The surface this nanobody (VHH) covers is a mostly helical face of the biotin synthesis protein BioG from Porphyromonas, with loops at its edges and a mix of hydrophobic and charged side chains. Every structure here is a computed model, and every outcome is a prediction rather than a measurement.

Target sequence: MNTLLHQYSSDIKAERLLIYFTGWGTTPEVVGHLSVPEGWDYLTCWDYTTLKDGDLPDLSQYRKVIVVAWSMGVWAADKLAHLFPEDTYGVAINGTPLPMHNDYGIPDLIFQGTLDGLNDENRARFDRRMCGGKSLLALYQSFSARSTDDLRDELLSVYEQVKGLDASTPSLAWRKAYVGTKDLIVPPDNQTNYWSRFGTEVRILDDIGHYPFTLFATWDEVL

Starting binder: QVQLQESGGGLVQAGGSLRLSCAASGRTERIVIMAWFRQTPGKEREFVAAIFWEDDYTLYADSVKGRLTISRGNAKNTVSLQMNVLKPDDTAVYYCAAQIFSDYRYREYWGQGTQVTVSS

Numbering is sequential along each chain, with no antibody scheme. Each round modifies the best design so far, the incumbent.

Round 1 is E108Y in CDR3. The binder's glutamate rests against target L109, close to the like charge of target D108. Introducing tyrosine sharply lowers predicted affinity, and the model cannot place the binder reliably. The ring's bulk may cost more than removing the repulsion saves.

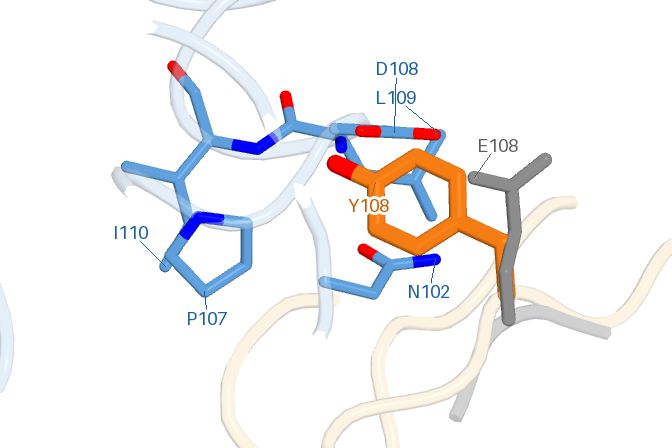
E108Y laid onto the earlier pose near target D108 and L109, with the old side chain gray, the new one orange and target residues blue. Dashes in these pictures mark polar contacts in a single prediction; the text counts only contacts that most of the models share.

Round 2 is Y106V, at a CDR3 tyrosine lying against target P107, P187 and N190. Predicted affinity shows a large decline from the incumbent. No dependable pose emerges; valine is plausibly too short to cover the two prolines.

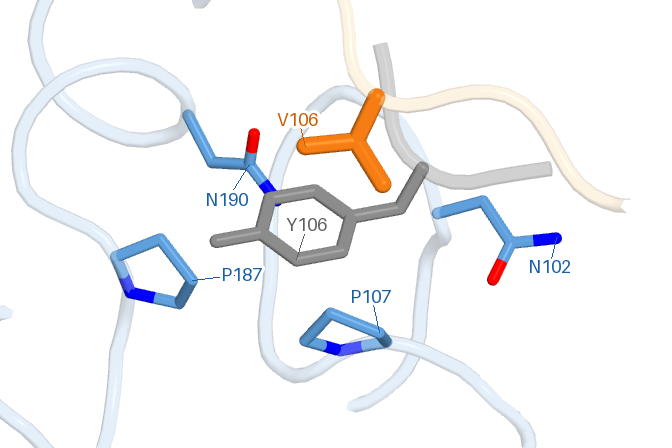
Y106V beside target P107, P187 and N190.

Round 3, I33F+Y106L, changes the same tyrosine along with a CDR1 isoleucine that touches target I110. If I had to sum up the prediction, it would be much worse. The binding mode becomes uncertain, and neither substitution can be blamed separately.

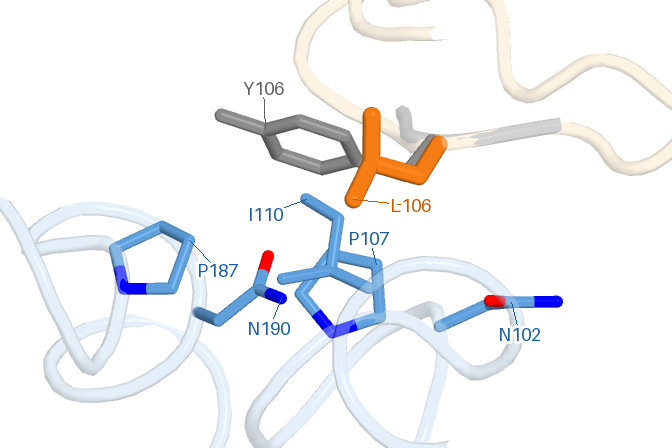
Y106L laid onto the earlier pose, near target P107, P187 and N190.

Round 4 is Y57L in CDR2. This tyrosine hydrogen-bonds to the side chain and backbone of target N122 and leans on N122 and R125. The calculations indicate that leucine favors complex formation, and it joins the incumbent. It keeps the R125 contact, but the hydrogen bonds go, as does binder D55's salt bridge to R125. Those losses don't explain a gain; perhaps the smaller residue lets the loop settle better.

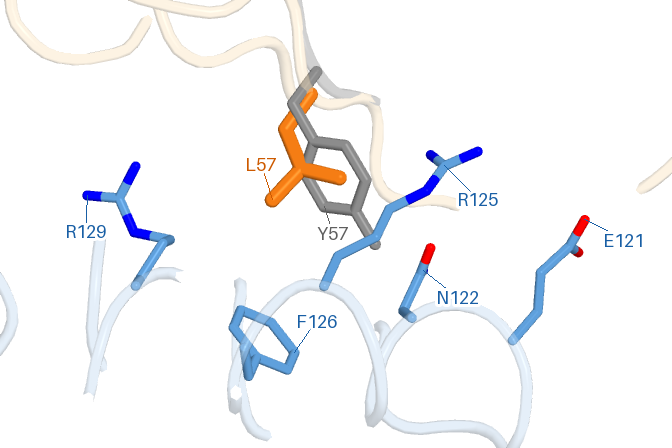
Y57L beside target N122, R125 and F126.

Round 5 is E54D, at a CDR2 position with no consistent target contact. Against the incumbent it is predicted to be better, and it is kept. The aspartate forms a salt bridge with target R129, probably because the shorter side chain holds the same charge in a more useful place.

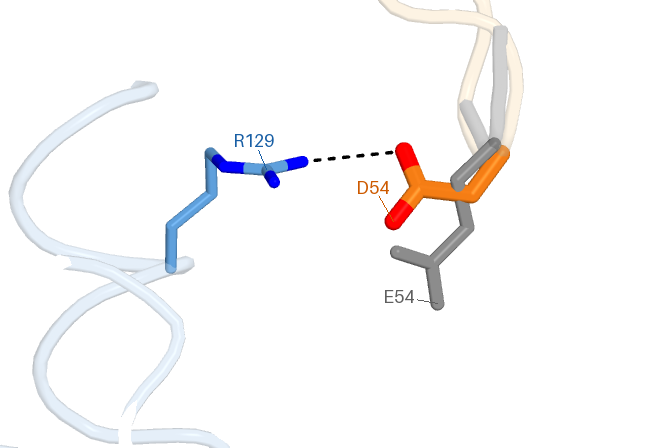
E54D beside target R129.

Round 6 is Y104T in CDR3, where tyrosine only grazes target D189 and N193. Introducing threonine leaves predicted affinity about the same, so the incumbent stays. Threonine just brushes N193, and the ring seems to have been contributing little.

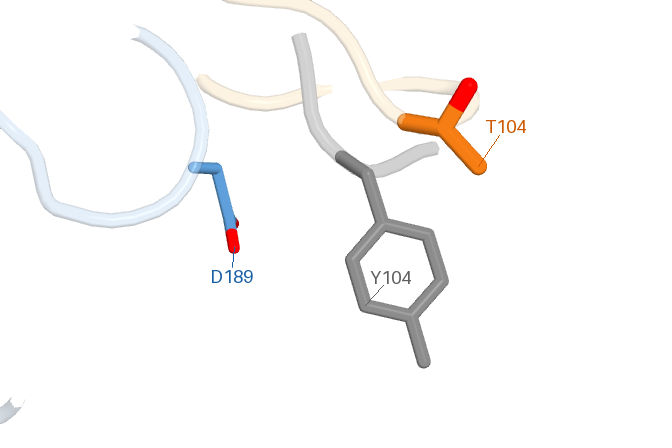
Y104T beside target D189.

Round 7 is T58L+L59Y+E108Y. In CDR2, T58's backbone hydrogen-bonds to target N122, and L59 lies on target G113, N122 and F126. Binder E108 now also hydrogen-bonds to target N102. Predicted affinity declines steeply, with no trustworthy pose. E108Y was damaging alone, so this says little about the other two.

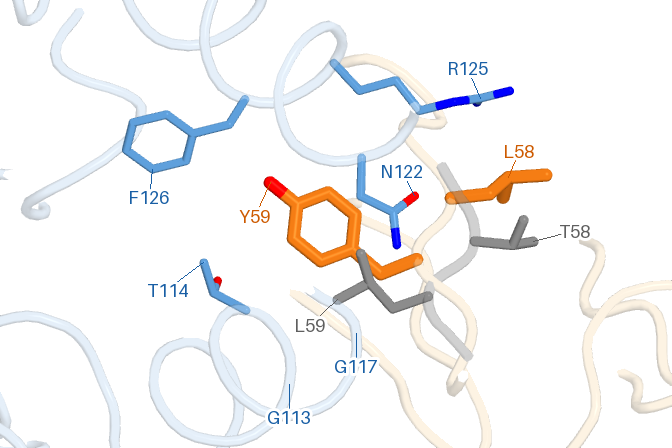
T58L and L59Y near target G113, N122 and F126.

Round 8 is R30I+F101K+Y104R. R30 in CDR1 has no steady partner, while F101 and Y104 in CDR3 skim target D189, with Y104 also near N193. In short, the prediction is much better, and all three are carried forward. K101 and R104 both form salt bridges with D189, and R104 also presses against it and hydrogen-bonds to target T192. I30 makes no lasting contact. Pairing positive charges with an underused acid is the likely reason, although no single substitution is isolated.

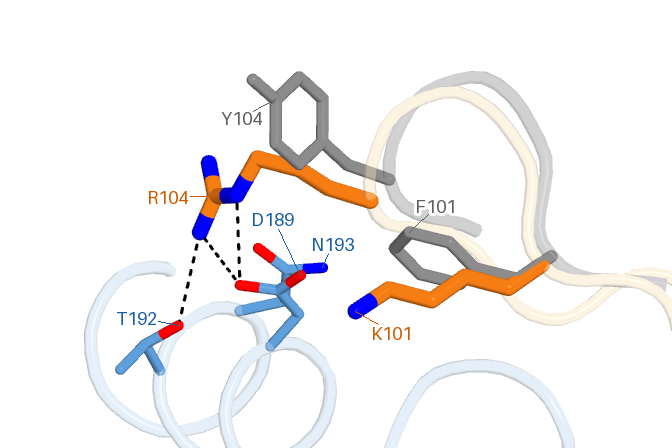
F101K and Y104R near target D189, T192 and N193.

Round 9 is I33L+Y106F, at the residues touching target I110 and the P107, P187 and N190 patch, respectively. The calculations find the pair roughly neutral, and it is not adopted. Both contacts persist, and binder Q99 now touches I110. This suggests that position 106 needs its ring more than its hydroxyl.

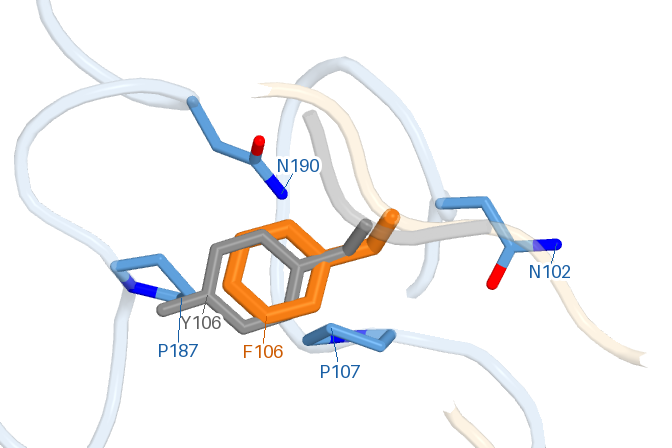
Y106F beside target P107, P187 and N190.

Round 10 is A97F, at the base of CDR3, where alanine meets target L109. Compared with the incumbent, it is predicted to be far worse. The complex loses any well-defined arrangement, probably because L109 is already closely surrounded and leaves no room for a phenyl ring.

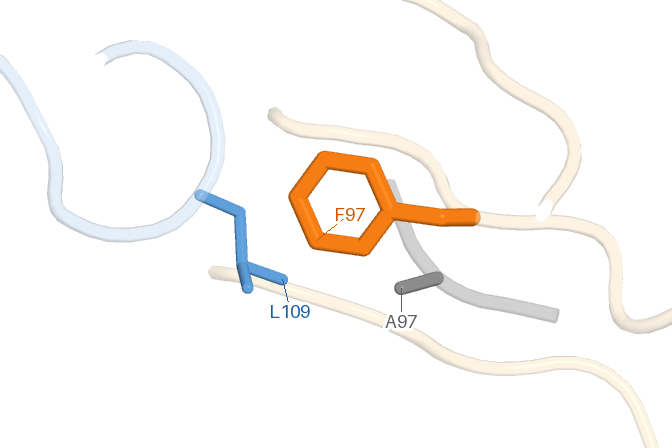
A97F beside target L109.

Round 11 is Y106S, again at the tyrosine on target P107, P187 and N190. Introducing serine greatly lowers predicted affinity. It makes only glancing contact with target N102, D103 and P107. Binder Q99 also loses its hydrogen bond to the L109 backbone, and R104 its packing against D189. Together with the valine and phenylalanine variants, this points to a need for a broad aromatic face against the prolines.

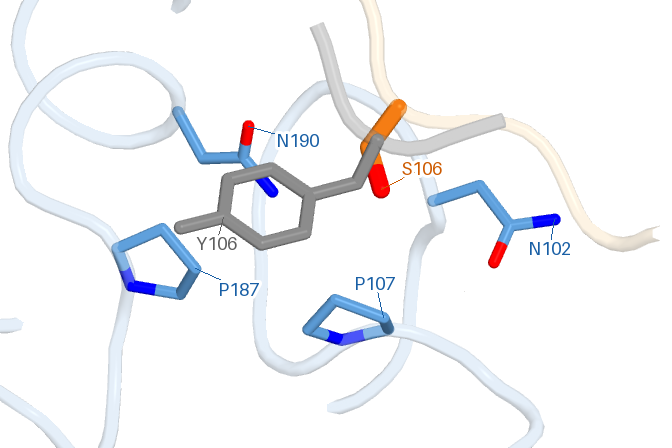
Y106S near target N102, P107 and P187.

Round 12 is T58H+R104I+Y106L. Binder T58 lightly touches target N122, R104 engages D189 and T192, and Y106 covers the prolines. The predicted decline is large, and no pose is convincing. Removing both a charge and the aromatic ring could account for it, but their shares are unknown.

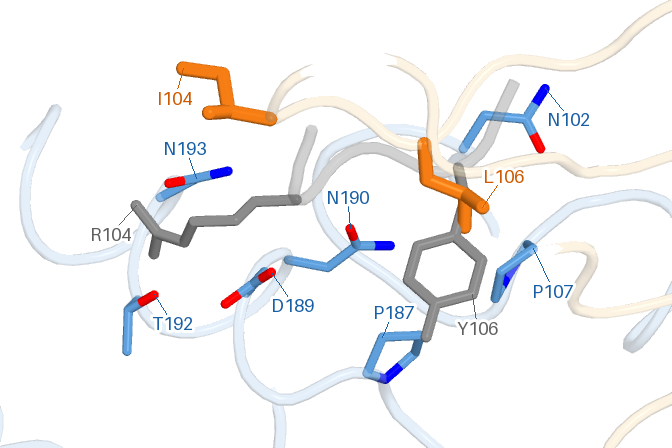
R104I and Y106L near target P107, P187, D189 and T192.

Round 13 is D55Y+L59Q in CDR2. D55 has a salt bridge to target R129 and a backbone hydrogen bond to target R125, while L59 covers target G113 and G117. My summary of the prediction: much worse. Y55 lies against target R129 and L184, and Q59 hydrogen-bonds to the target's T114 backbone while touching G117 and N122. However, R129 loses its salt bridges to both D54 and D55, and binder Q99 loses its bond to the L109 backbone. The new contacts apparently cannot replace that charge pairing.

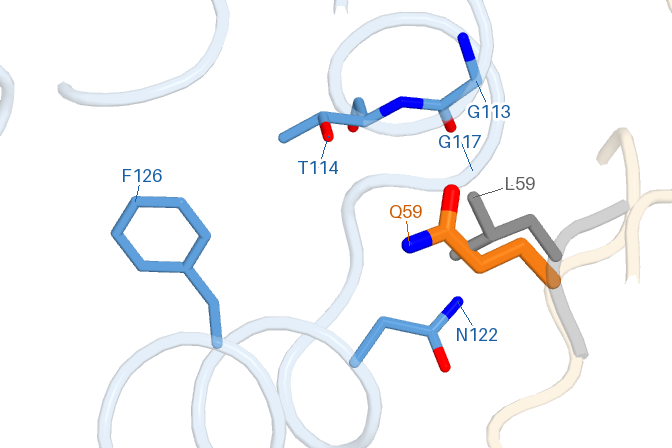
L59Q near target T114, G117 and N122.

Round 14 is R105N, at a CDR3 arginine that forms a salt bridge with target D103. The calculations indicate that it disfavors complex formation. Asparagine merely grazes target N193, so the missing salt bridge is the simplest explanation.

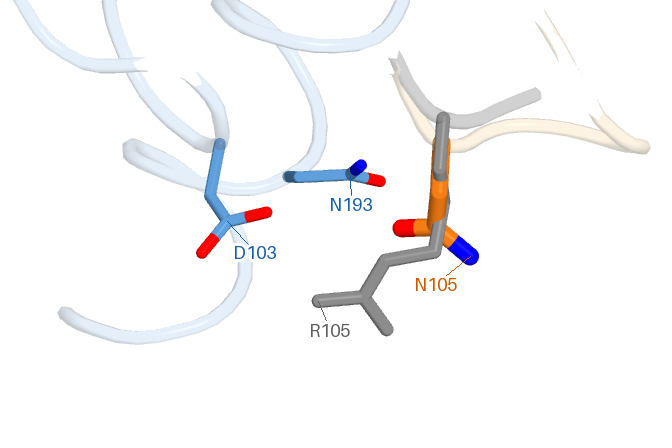
R105N with target D103 and N193.

Round 15 is L59S+R104H, changing the leucine over target G113 and G117 and the arginine on target D189 and T192. It is predicted to be about equivalent to the incumbent, which stays. S59 hydrogen-bonds to the G113 backbone, and H104 touches and hydrogen-bonds to D189. Binder V32 and L57 gain contacts with target I110 and N122, respectively, while binder F52 loses its packing on R129 and the salt bridges from binder D55 and K65 disappear. Gains and losses may cancel.

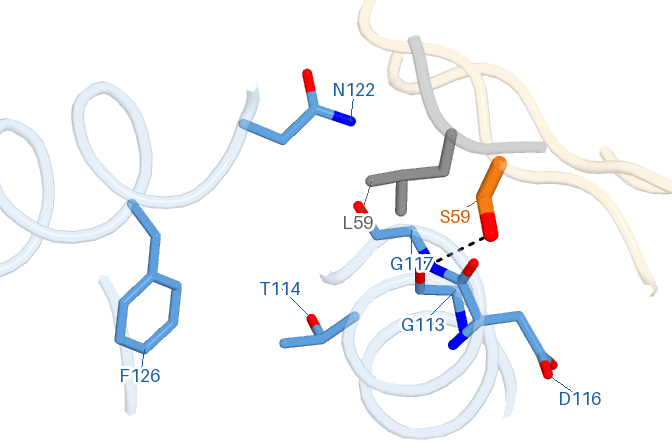
L59S near target G113 and G117.

Round 16 is I33L+Q99S. I33 touches target I110, while Q99 in CDR3 lies against target P107 and L109 and hydrogen-bonds to N102 and the L109 backbone. Introducing the pair raises predicted affinity, giving a new incumbent. L33 reaches both L109 and I110, S99 keeps only the L109 contact, and binder Y60 gains a backbone-to-backbone hydrogen bond with target G117. A smaller residue at 99 may allow closer seating. I33L was earlier part of a neutral pair, but neither substitution is tested alone.

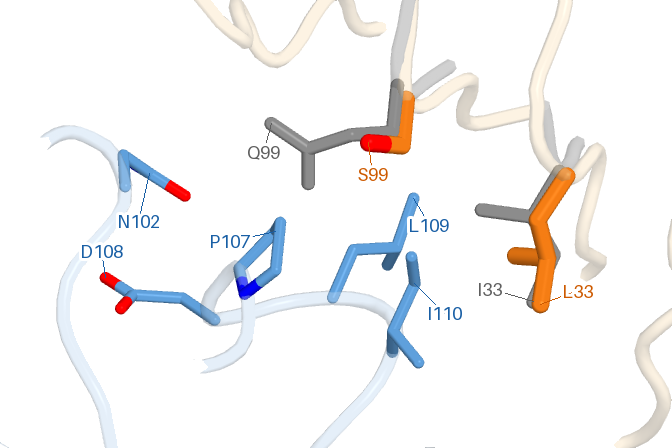
I33L and Q99S near target P107, L109 and I110.

Round 17 is L57M, where leucine now rests on target R125 and F126. Predicted affinity declines from the incumbent. Methionine touches R125 and R129 instead, binder D55 and T58 lose their backbone hydrogen bonds, and L59 trades target G117 for N122. Since leucine also outperforms tyrosine, a compact side chain seems to suit this loop.

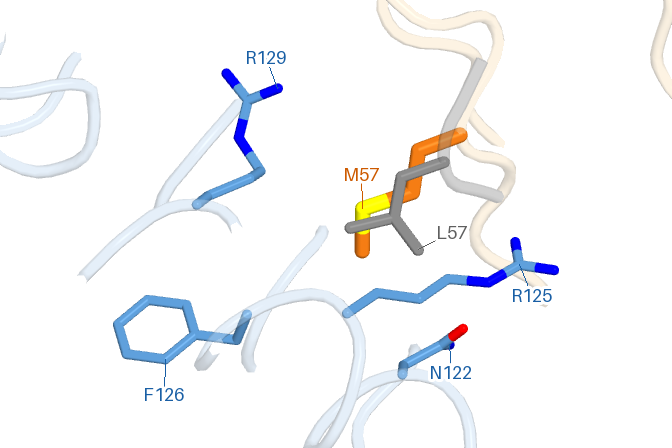
L57M near target R125, F126 and R129.

The best design is the one from round 16, carrying R30I+I33L+E54D+Y57L+Q99S+F101K+Y104R. It is predicted to bind far better than the start, with a confidently modelled interface.

Final binder: QVQLQESGGGLVQAGGSLRLSCAASGRTEIIVLMAWFRQTPGKEREFVAAIFWDDDLTLYADSVKGRLTISRGNAKNTVSLQMNVLKPDDTAVYYCAASIKSDRRYREYWGQGTQVTVSS

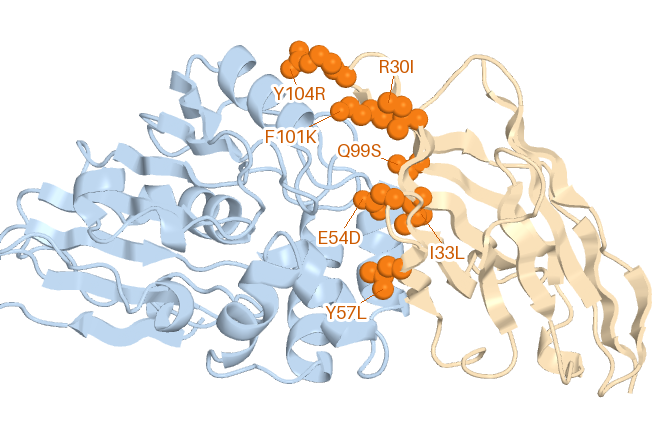
The final complex, with the target pale blue, the binder pale orange and side chains that differ from the start as orange spheres.

The predictions favor a snug hydrophobic center around target L109 and I110, supplied by binder L33, F37 and F52 and small residues at 97 and 99. Beside it, they favor an aromatic ring at binder 106, tyrosine or apparently phenylalanine, over target P107 and P187. Leucine is the best residue tried at binder 57, while F47 and L59 cover target G113 and G117.

Around that center, they favor complementary charges: aspartates at binder 54 and 55 for target R129, arginine at 105 for target D103, and basic or hydrogen-bonding residues at 101 and 104 for target D189. They argue against bulky rings at binder 97 and 108, non-aromatic residues at 106, and leaving target R129 or D103 without a charged partner. Side-chain hydrogen bonds alone are a poor guide here, since two of the predicted improvements give some up.